# Reshaping a minibinder against a bacterial 3D domain-containing protein

An arginine stands out on one strand of the target, a bacterial 3D domain-containing protein, offering a charge to pair with and a flat surface for aromatic rings. The site also includes a largely hydrophobic N-terminal stretch with backbone available for hydrogen bonding.

Target sequence: MDIVAALTITMTVFFYAPEAGGINGDLIMADGTEARIGYCSCGPRYPFGTVFELLVDMRPFGMPQTYECRDRGGKIGNYTLDLVIRTGDLKEDLRIAREWGKRRVAVRVWQNWEHYVAGQAERDASPSATEEGGYAPALPHR

Starting 64-residue binder: WDEDYYYEPDDDDDEAYQILFAKQDAAWQQFQKATTPAERAAIEKQALELQKLFAELRRAKRRQ

Co-folded model of the target and the binder:
């Protein structure tokens, strides 16, 4: 049984807008799935399904904190991430990608979604937790 | 959000960055070999300290 843990590393991170290319191959990730926000290209060190958690606050860009690797790129190495931006508005995609540019940020690397979810549950269940880690704030369930 | 990561010149030839990335790669390899939660936690602690060095280097480069 795999150990649920993550490693934090610095990576060089870009956004790419697959709709800017105009080729069907740009819209399809290497694993055959359609490119969408929440997916990325990553280096061959990381199996597809690896989850990258950016530790910089992405809310100013309206983008998620986590990205699942489903693609490769000829220039994408072990410390590079190319994040999909595909809002449905190519002009907005390009604006966000240009504003982000090229940034080196701390990234927590999880083996897969199951490990990520388990790791988040452990932090939320911590006896010393101050409840600051809670996410789903607007769900009035129960 | 850390202002140091706003500014990312092309540093792939910079020896200081190359040293930090090599240390990071060593931590990654140790993490993959670890067999206990305690080992992985210790390696992650070292990796977090290394991120502080990355942040310091970014800050130093911005001043140049």
């Amino acid at each position: 049984m795999d150990i649920v843990a993550a490693l934090t590393i610095t990576m060089t991170v870009f956004f790419y807008a697959p709709e800017a290319g105009g080729i069907n191959g740009d819209l399809i990730m290497a694993d055959g799935t359609e490119a969408r926000i929440g997916y990325c290209s990553c280096g061959p060190r990381y199996p597809f399904g690896t989850v990258f958690e950016l530790l910089v606050d992405m809310r100013p860009f309206g983008m998620p904190q986590t990205y699942e690797c489903r693609d490769r790129g000829g220039k994408i190495g072990n410390y590079t991430l190319d994040l999909v931006i595909r809002t449905g508005d190519l002009k907005e995609d390009l604006r966000i990608a240009r504003e982000w540019g090229k940034r080196r940020v701390a990234v927590r690397v999880w083996q897969n979604w199951e490990h990520y979810v388990a790791g988040q549950a452990e932090r939320d269940a911590s006896p010393s937790a101050t409840e600051e880690g809670g996410y789903a704030p607007a769900l009035p369930h129960r | 959000w850390d202002e140091d990561y706003y500014y990312e010149p092309d540093d792939d030839d910079d020896e200081a960055y190359q040293i930090l990335f090599a240390k990071q790669d060593a931590a990654w390899q140790q993490f993959q070999k670890a067999t206990t939660p305690a080992e992985r936690a210790a390696i992650e602690k070292q990796a977090l300290e290394l991120q502080k060095l990355f942040a310091e280097l970014r800050r130093a480069k911005r001043r140049q």

All structures and outcomes here came from computational prediction, not measurement. Every swap was made in the binder and compared with the best version so far, the working design.

## Trial 1: Lysine in place of Pro37

Pro37, in helix 3, rested against target Ile3. With lysine swapped in, the binder ended up stronger in prediction and became the working design. Lys37 kept that contact, hydrogen-bonded to the backbone of target Val4 and formed a salt bridge with target Glu122. Its long, charged side chain probably reached partners unavailable to proline.

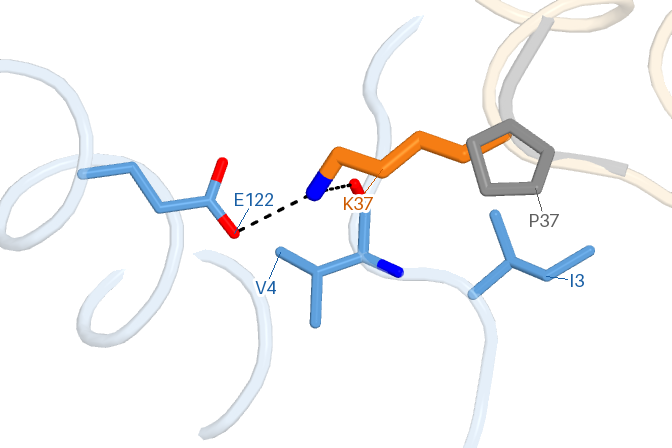
Lysine (orange) in place of Pro37 (gray), with target Ile3, Val4 and Glu122 (blue). Here and below, any dashes link polar atoms that lie close in one sampled model; some don't hold up in repeat predictions, and the text doesn't count them.

## Trial 2: Leucine in place of Gln51

Gln51, in helix 3, hydrogen-bonded to the target backbone at Thr8 and Thr10, and to the latter's side chain. The predicted verdict was a greatly impaired binder. Leucine lay against target Thr8, Ile9 and Thr10, but the hydrogen bonds vanished and the binder shifted. Hydrophobic contact apparently could not replace an amide's hold on the strand.

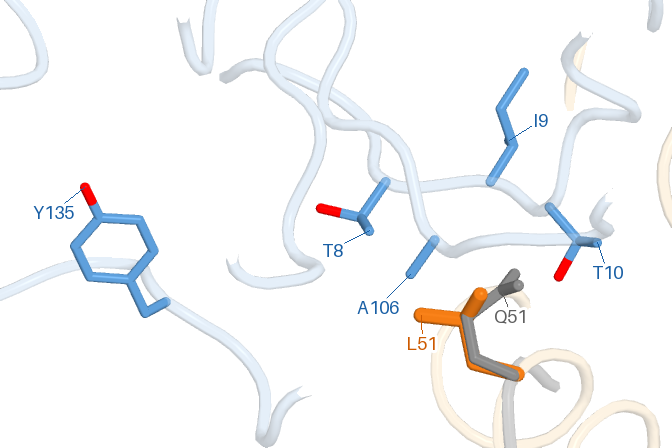
Leucine in place of Gln51, with target Thr8, Ile9, Thr10, Ala106 and Tyr135.

## Trial 3: Phenylalanine in place of Tyr7, glutamine in place of Ala47

Loop residue Tyr7 grazed target Lys102, while Ala47 in helix 3 met target Leu7. Applied to the working design, the pair strongly disfavored predicted binding. Both new residues engaged those partners, and Gln47 bonded to the backbone of target Thr8, but binder Gln51 lost its own bond there. The glutamines may have competed, although neither swap was tested alone.

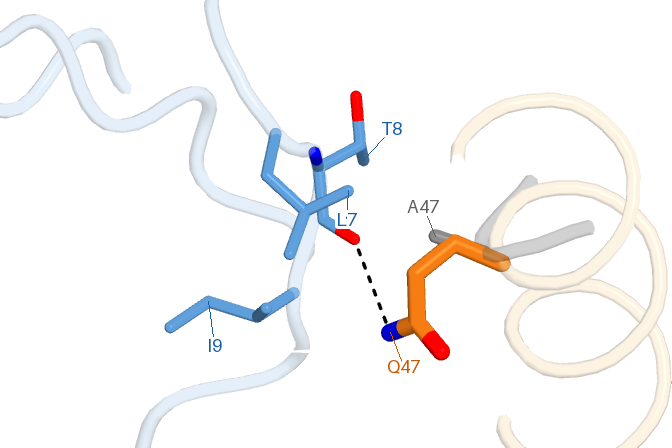
Glutamine in place of Ala47, with target Leu7, Thr8 and Ile9.

## Trial 4: Tyrosine in place of Trp1

Trp1, at the tip of the opening loop, had no lasting target contact. The variant was flagged as probably indistinguishable from the working design in computed binding. Tyrosine found no partner either, which may explain the indifference.

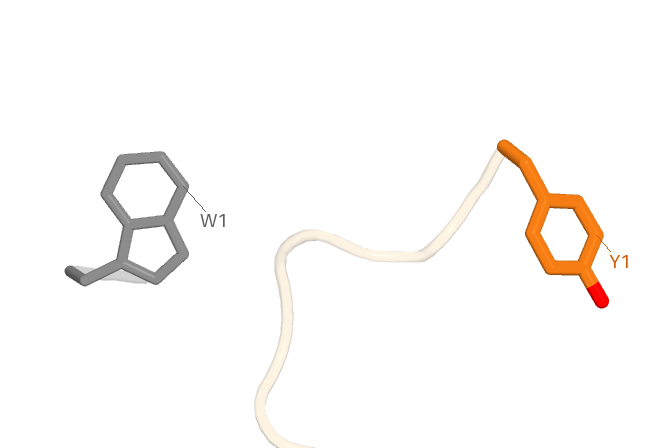
Tyrosine in place of Trp1, with the old binder overlaid on the new pose and no target residue near enough to draw.

## Trial 5: Glutamate in place of Tyr6, tyrosine in place of Phe21

Loop residue Tyr6 lacked a regular partner, while Phe21 in helix 2 lay against target Tyr79 and Arg104. With both swapped in, the binder was predicted to bind much like the working design. Glu6 stayed free, and Tyr21 kept target Tyr79 while exchanging packing against target Arg104 for a hydrogen bond, seemingly an even trade.

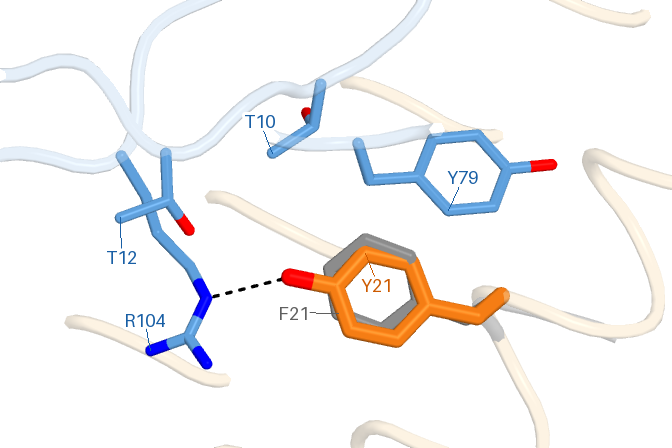
Tyrosine in place of Phe21, with target Thr10, Thr12, Tyr79 and Arg104.

## Trial 6: Glutamate in place of Tyr6

The unengaged Tyr6 was next changed alone. The computed verdict was an equivalent binder. Glu6 only brushed target Lys102, probably too lightly for their opposite charges to matter.

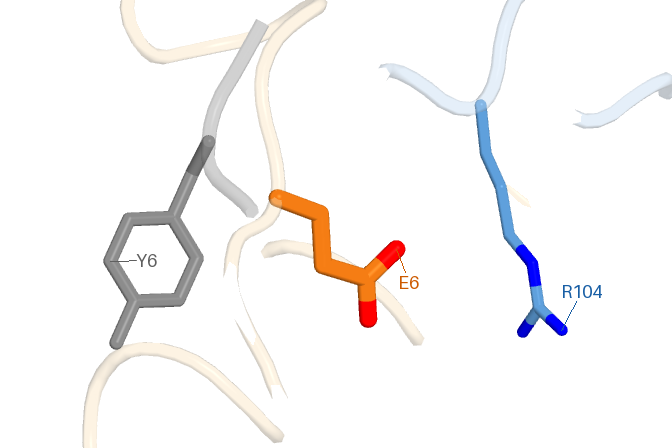
Glutamate in place of Tyr6, with target Arg104.

## Trial 7: Tyrosine in place of Trp1, asparagine in place of Glu8

Neither loop residue held the target in the working design, although Glu8 had paired with target Arg104 at the start. Applied together, the swaps favored predicted binding and were carried forward with Lys37.

Neither new side chain made a lasting contact, but binder Tyr7 settled against target Arg103 and Arg104, and binder Arg58 also reached the latter. Since Tyr1 alone had been neutral, Asn8 may have rearranged the loop, by itself or with Tyr1.

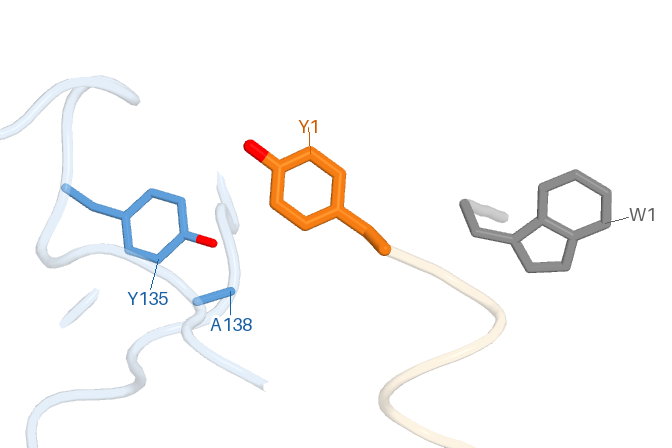
Tyrosine in place of Trp1, with target Tyr135 and Ala138 and the old binder overlaid on the new pose.

## Trial 8: Aspartate in place of Glu44, lysine in place of Glu56

In helix 3, Glu44 touched target Leu7 and Thr8, hydrogen-bonding to the threonine's backbone and side chain; Glu56 had no steady partner. Prediction flagged the pair as probably level with the working design. Asp44 retained the hydrogen bonds despite some lost packing, and Lys56 remained free. Those bonds seemed to matter more than the acid's length.

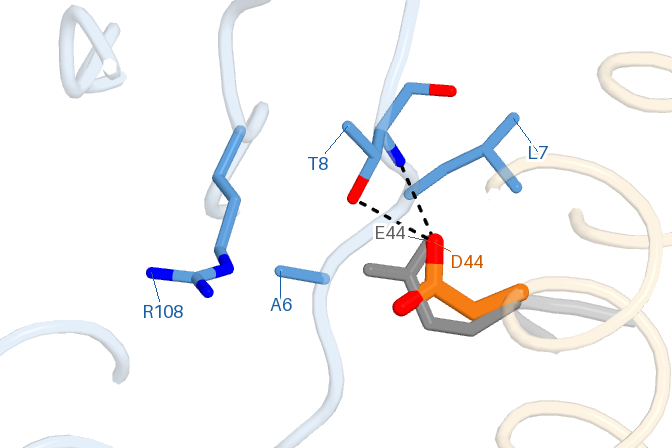
Aspartate in place of Glu44, with target Ala6, Leu7, Thr8 and Arg108.

## Trial 9: Glutamate in place of Tyr6, serine in place of Thr36

Tyr6 now skimmed target Arg104, and Thr36, in the loop before helix 3, grazed target Ile3. With these swaps, the modelled binder ended up far weaker. Glu6 brushed target Lys102 and Ser36 remained peripheral, but binder Tyr7 left target Arg103, and binder Lys37 lost its bond to target Val4. The harm was probably indirect, and this trial alone could not divide it between the swaps.

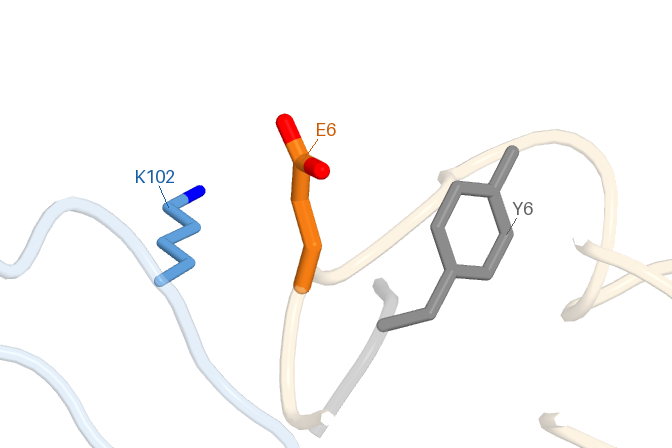
Glutamate in place of Tyr6, with target Lys102.

## Trial 10: Alanine in place of Arg40

Arg40, in helix 3, leaned on target Ile3 and Ala5. The predicted verdict was a comparable binder. Alanine scarcely reached either, and binder Lys37 lost its bond to target Val4, while binder Phe31 gained contact with target Met1. The lost contacts were apparently dispensable or offset.

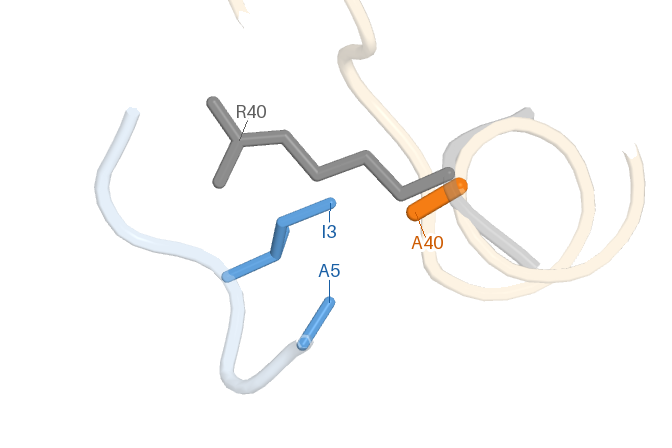
Alanine in place of Arg40, with target Ile3 and Ala5.

## Trial 11: Phenylalanine in place of Tyr17

Tyr17, in helix 2, sat against target Arg104. Applied to the working design, the swap disfavored computed binding. Phe17 hardly met the arginine, suggesting that tyrosine's hydroxyl supplied useful reach or polarity beside the charged group.

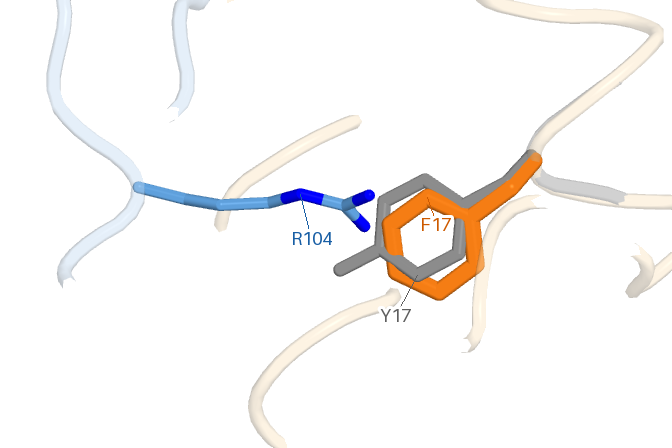
Phenylalanine in place of Tyr17, with target Arg104.

## Trial 12: Tyrosine in place of Phe21

Phe21 still contacted target Tyr79 and Arg104. This single swap was flagged as probably making no difference to predicted binding. Tyr21 again kept the aromatic contact and hydrogen-bonded to the arginine, so either ring appeared to serve here.

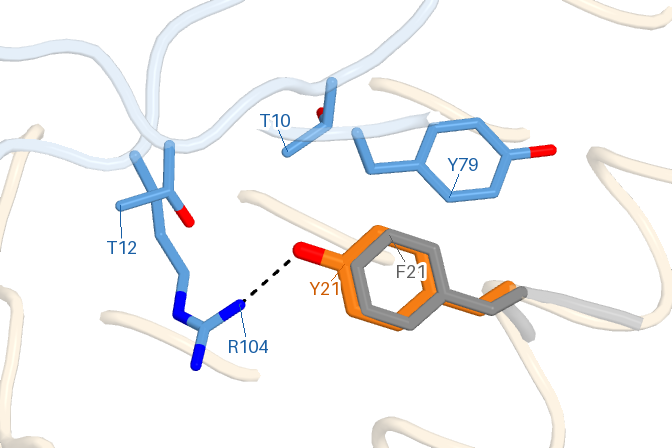
Tyrosine in place of Phe21, with target Thr10, Thr12, Tyr79 and Arg104.

## Trial 13: Isoleucine in place of Phe31, glutamine in place of Arg58

Phe31 in helix 2 covered target Ala5, Ala6 and Leu7, while Arg58 in helix 3 met target Arg104. With both swapped in, the binder ended up much weaker in prediction.

Ile31 reached only the leucine, whereas Gln58 stayed against the target arginine and bonded to its backbone. The binder shifted, and its Lys37 left target Ile3 and Val4. Losing a broad ring over the small alanines was a plausible cause, but the swaps were never separated.

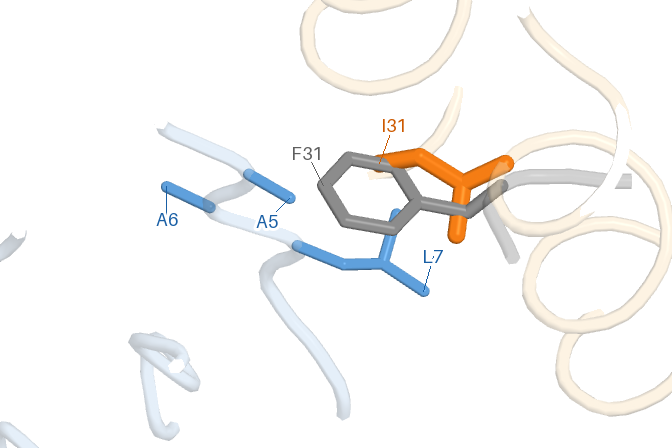
Isoleucine in place of Phe31, with target Ala5, Ala6 and Leu7.

## Trial 14: Alanine in place of Pro9, leucine in place of Ala27

Pro9 in helix 1 had no settled contact, and Ala27 in helix 2 just reached target Leu7. The modelled verdict was an equivalent binder. Ala9 stayed free and Leu27 still only grazed the leucine, so its extra bulk probably buried little surface.

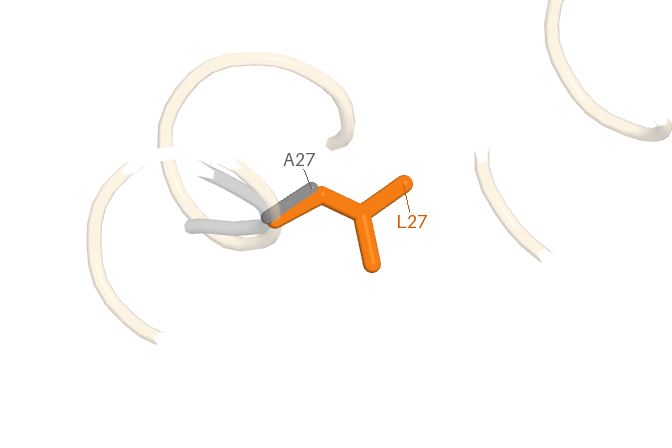
Leucine in place of Ala27, with no target residue near enough to draw.

## Trial 15: Glutamate in place of Tyr6

Tyr6, lightly touching target Arg104, was replaced alone in the design carrying Tyr1 and Asn8. Applied here, the swap disfavored predicted binding. Glu6 brushed target Lys102, while binder Tyr7 lost target Arg103 and binder Arg58 lost target Arg104.

Both contacts had arrived in trial 7, which may explain why glutamate was harmless earlier. The larger decline in trial 9 suggested that Ser36 had added to the damage.

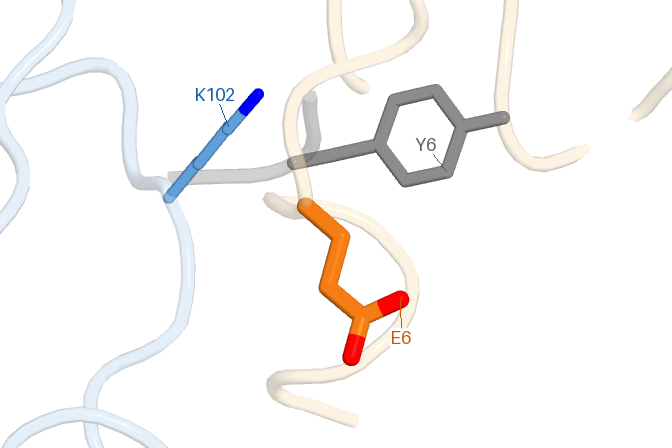
Glutamate in place of Tyr6, with target Lys102 and the old binder overlaid on the new pose.

## Trial 16: Asparagine in place of Asp11

Asp11, in helix 1, had originally formed a salt bridge with target Arg104 but now only skimmed it. Prediction flagged the variant as probably far looser than the working design. Asn11 made no lasting contact, and the binder moved. Its Tyr5 lost a backbone-to-backbone hydrogen bond with target Arg104, and its Tyr7 left target Arg103 and Arg104. The negative charge may have positioned the loop beside these arginines, though Asp11's faint contact did not explain so large an effect.

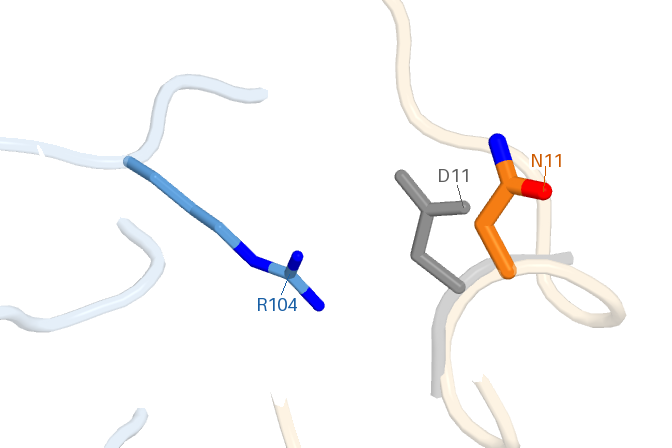
Asparagine in place of Asp11, with target Arg104.

## The final design

The best design came from trial 7, with tyrosine in place of Trp1, asparagine in place of Glu8 and lysine in place of Pro37. It was predicted to bind better than the start, with a confidently modelled interface.

Final sequence: YDEDYYYNPDDDDDEAYQILFAKQDAAWQQFQKATTKAERAAIEKQALELQKLFAELRRAKRRQ

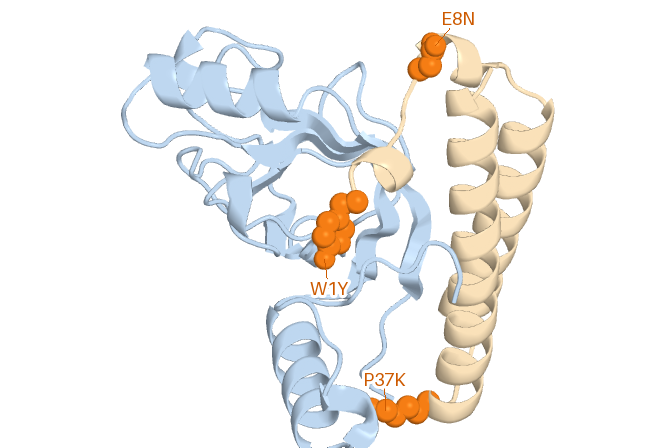
The final complex, with the target pale blue, the binder pale orange and side chains that differ from the start as orange spheres.

## What this target wants

Along the target's Thr8 to Thr10 strand, the predictions favored hydrogen-bonding side chains: glutamine at binder position 51 and either acid at 44. Lysine at 37 extended the interface to target Glu122. Binder Trp28 and Phe31 covered the hydrophobic patch around target Leu7, while binder Gln24 bonded to target Thr10 and binder Asp25 to target Arg45 and Tyr79, although positions 24, 25 and 28 were never varied.

Around target Arg104, the predictions favored a binder with tyrosine at 17, phenylalanine or tyrosine at 21, aspartate at 11, and a loop carrying Tyr1 and Asn8 that laid Tyr7 against the target.

They argued against leucine at 51, removing the hydroxyl at 17, neutralizing 11, and glutamate at 6 once that loop was engaged. The binder combinations Phe7 with Gln47, Glu6 with Ser36, and Ile31 with Gln58 were also strongly disfavored.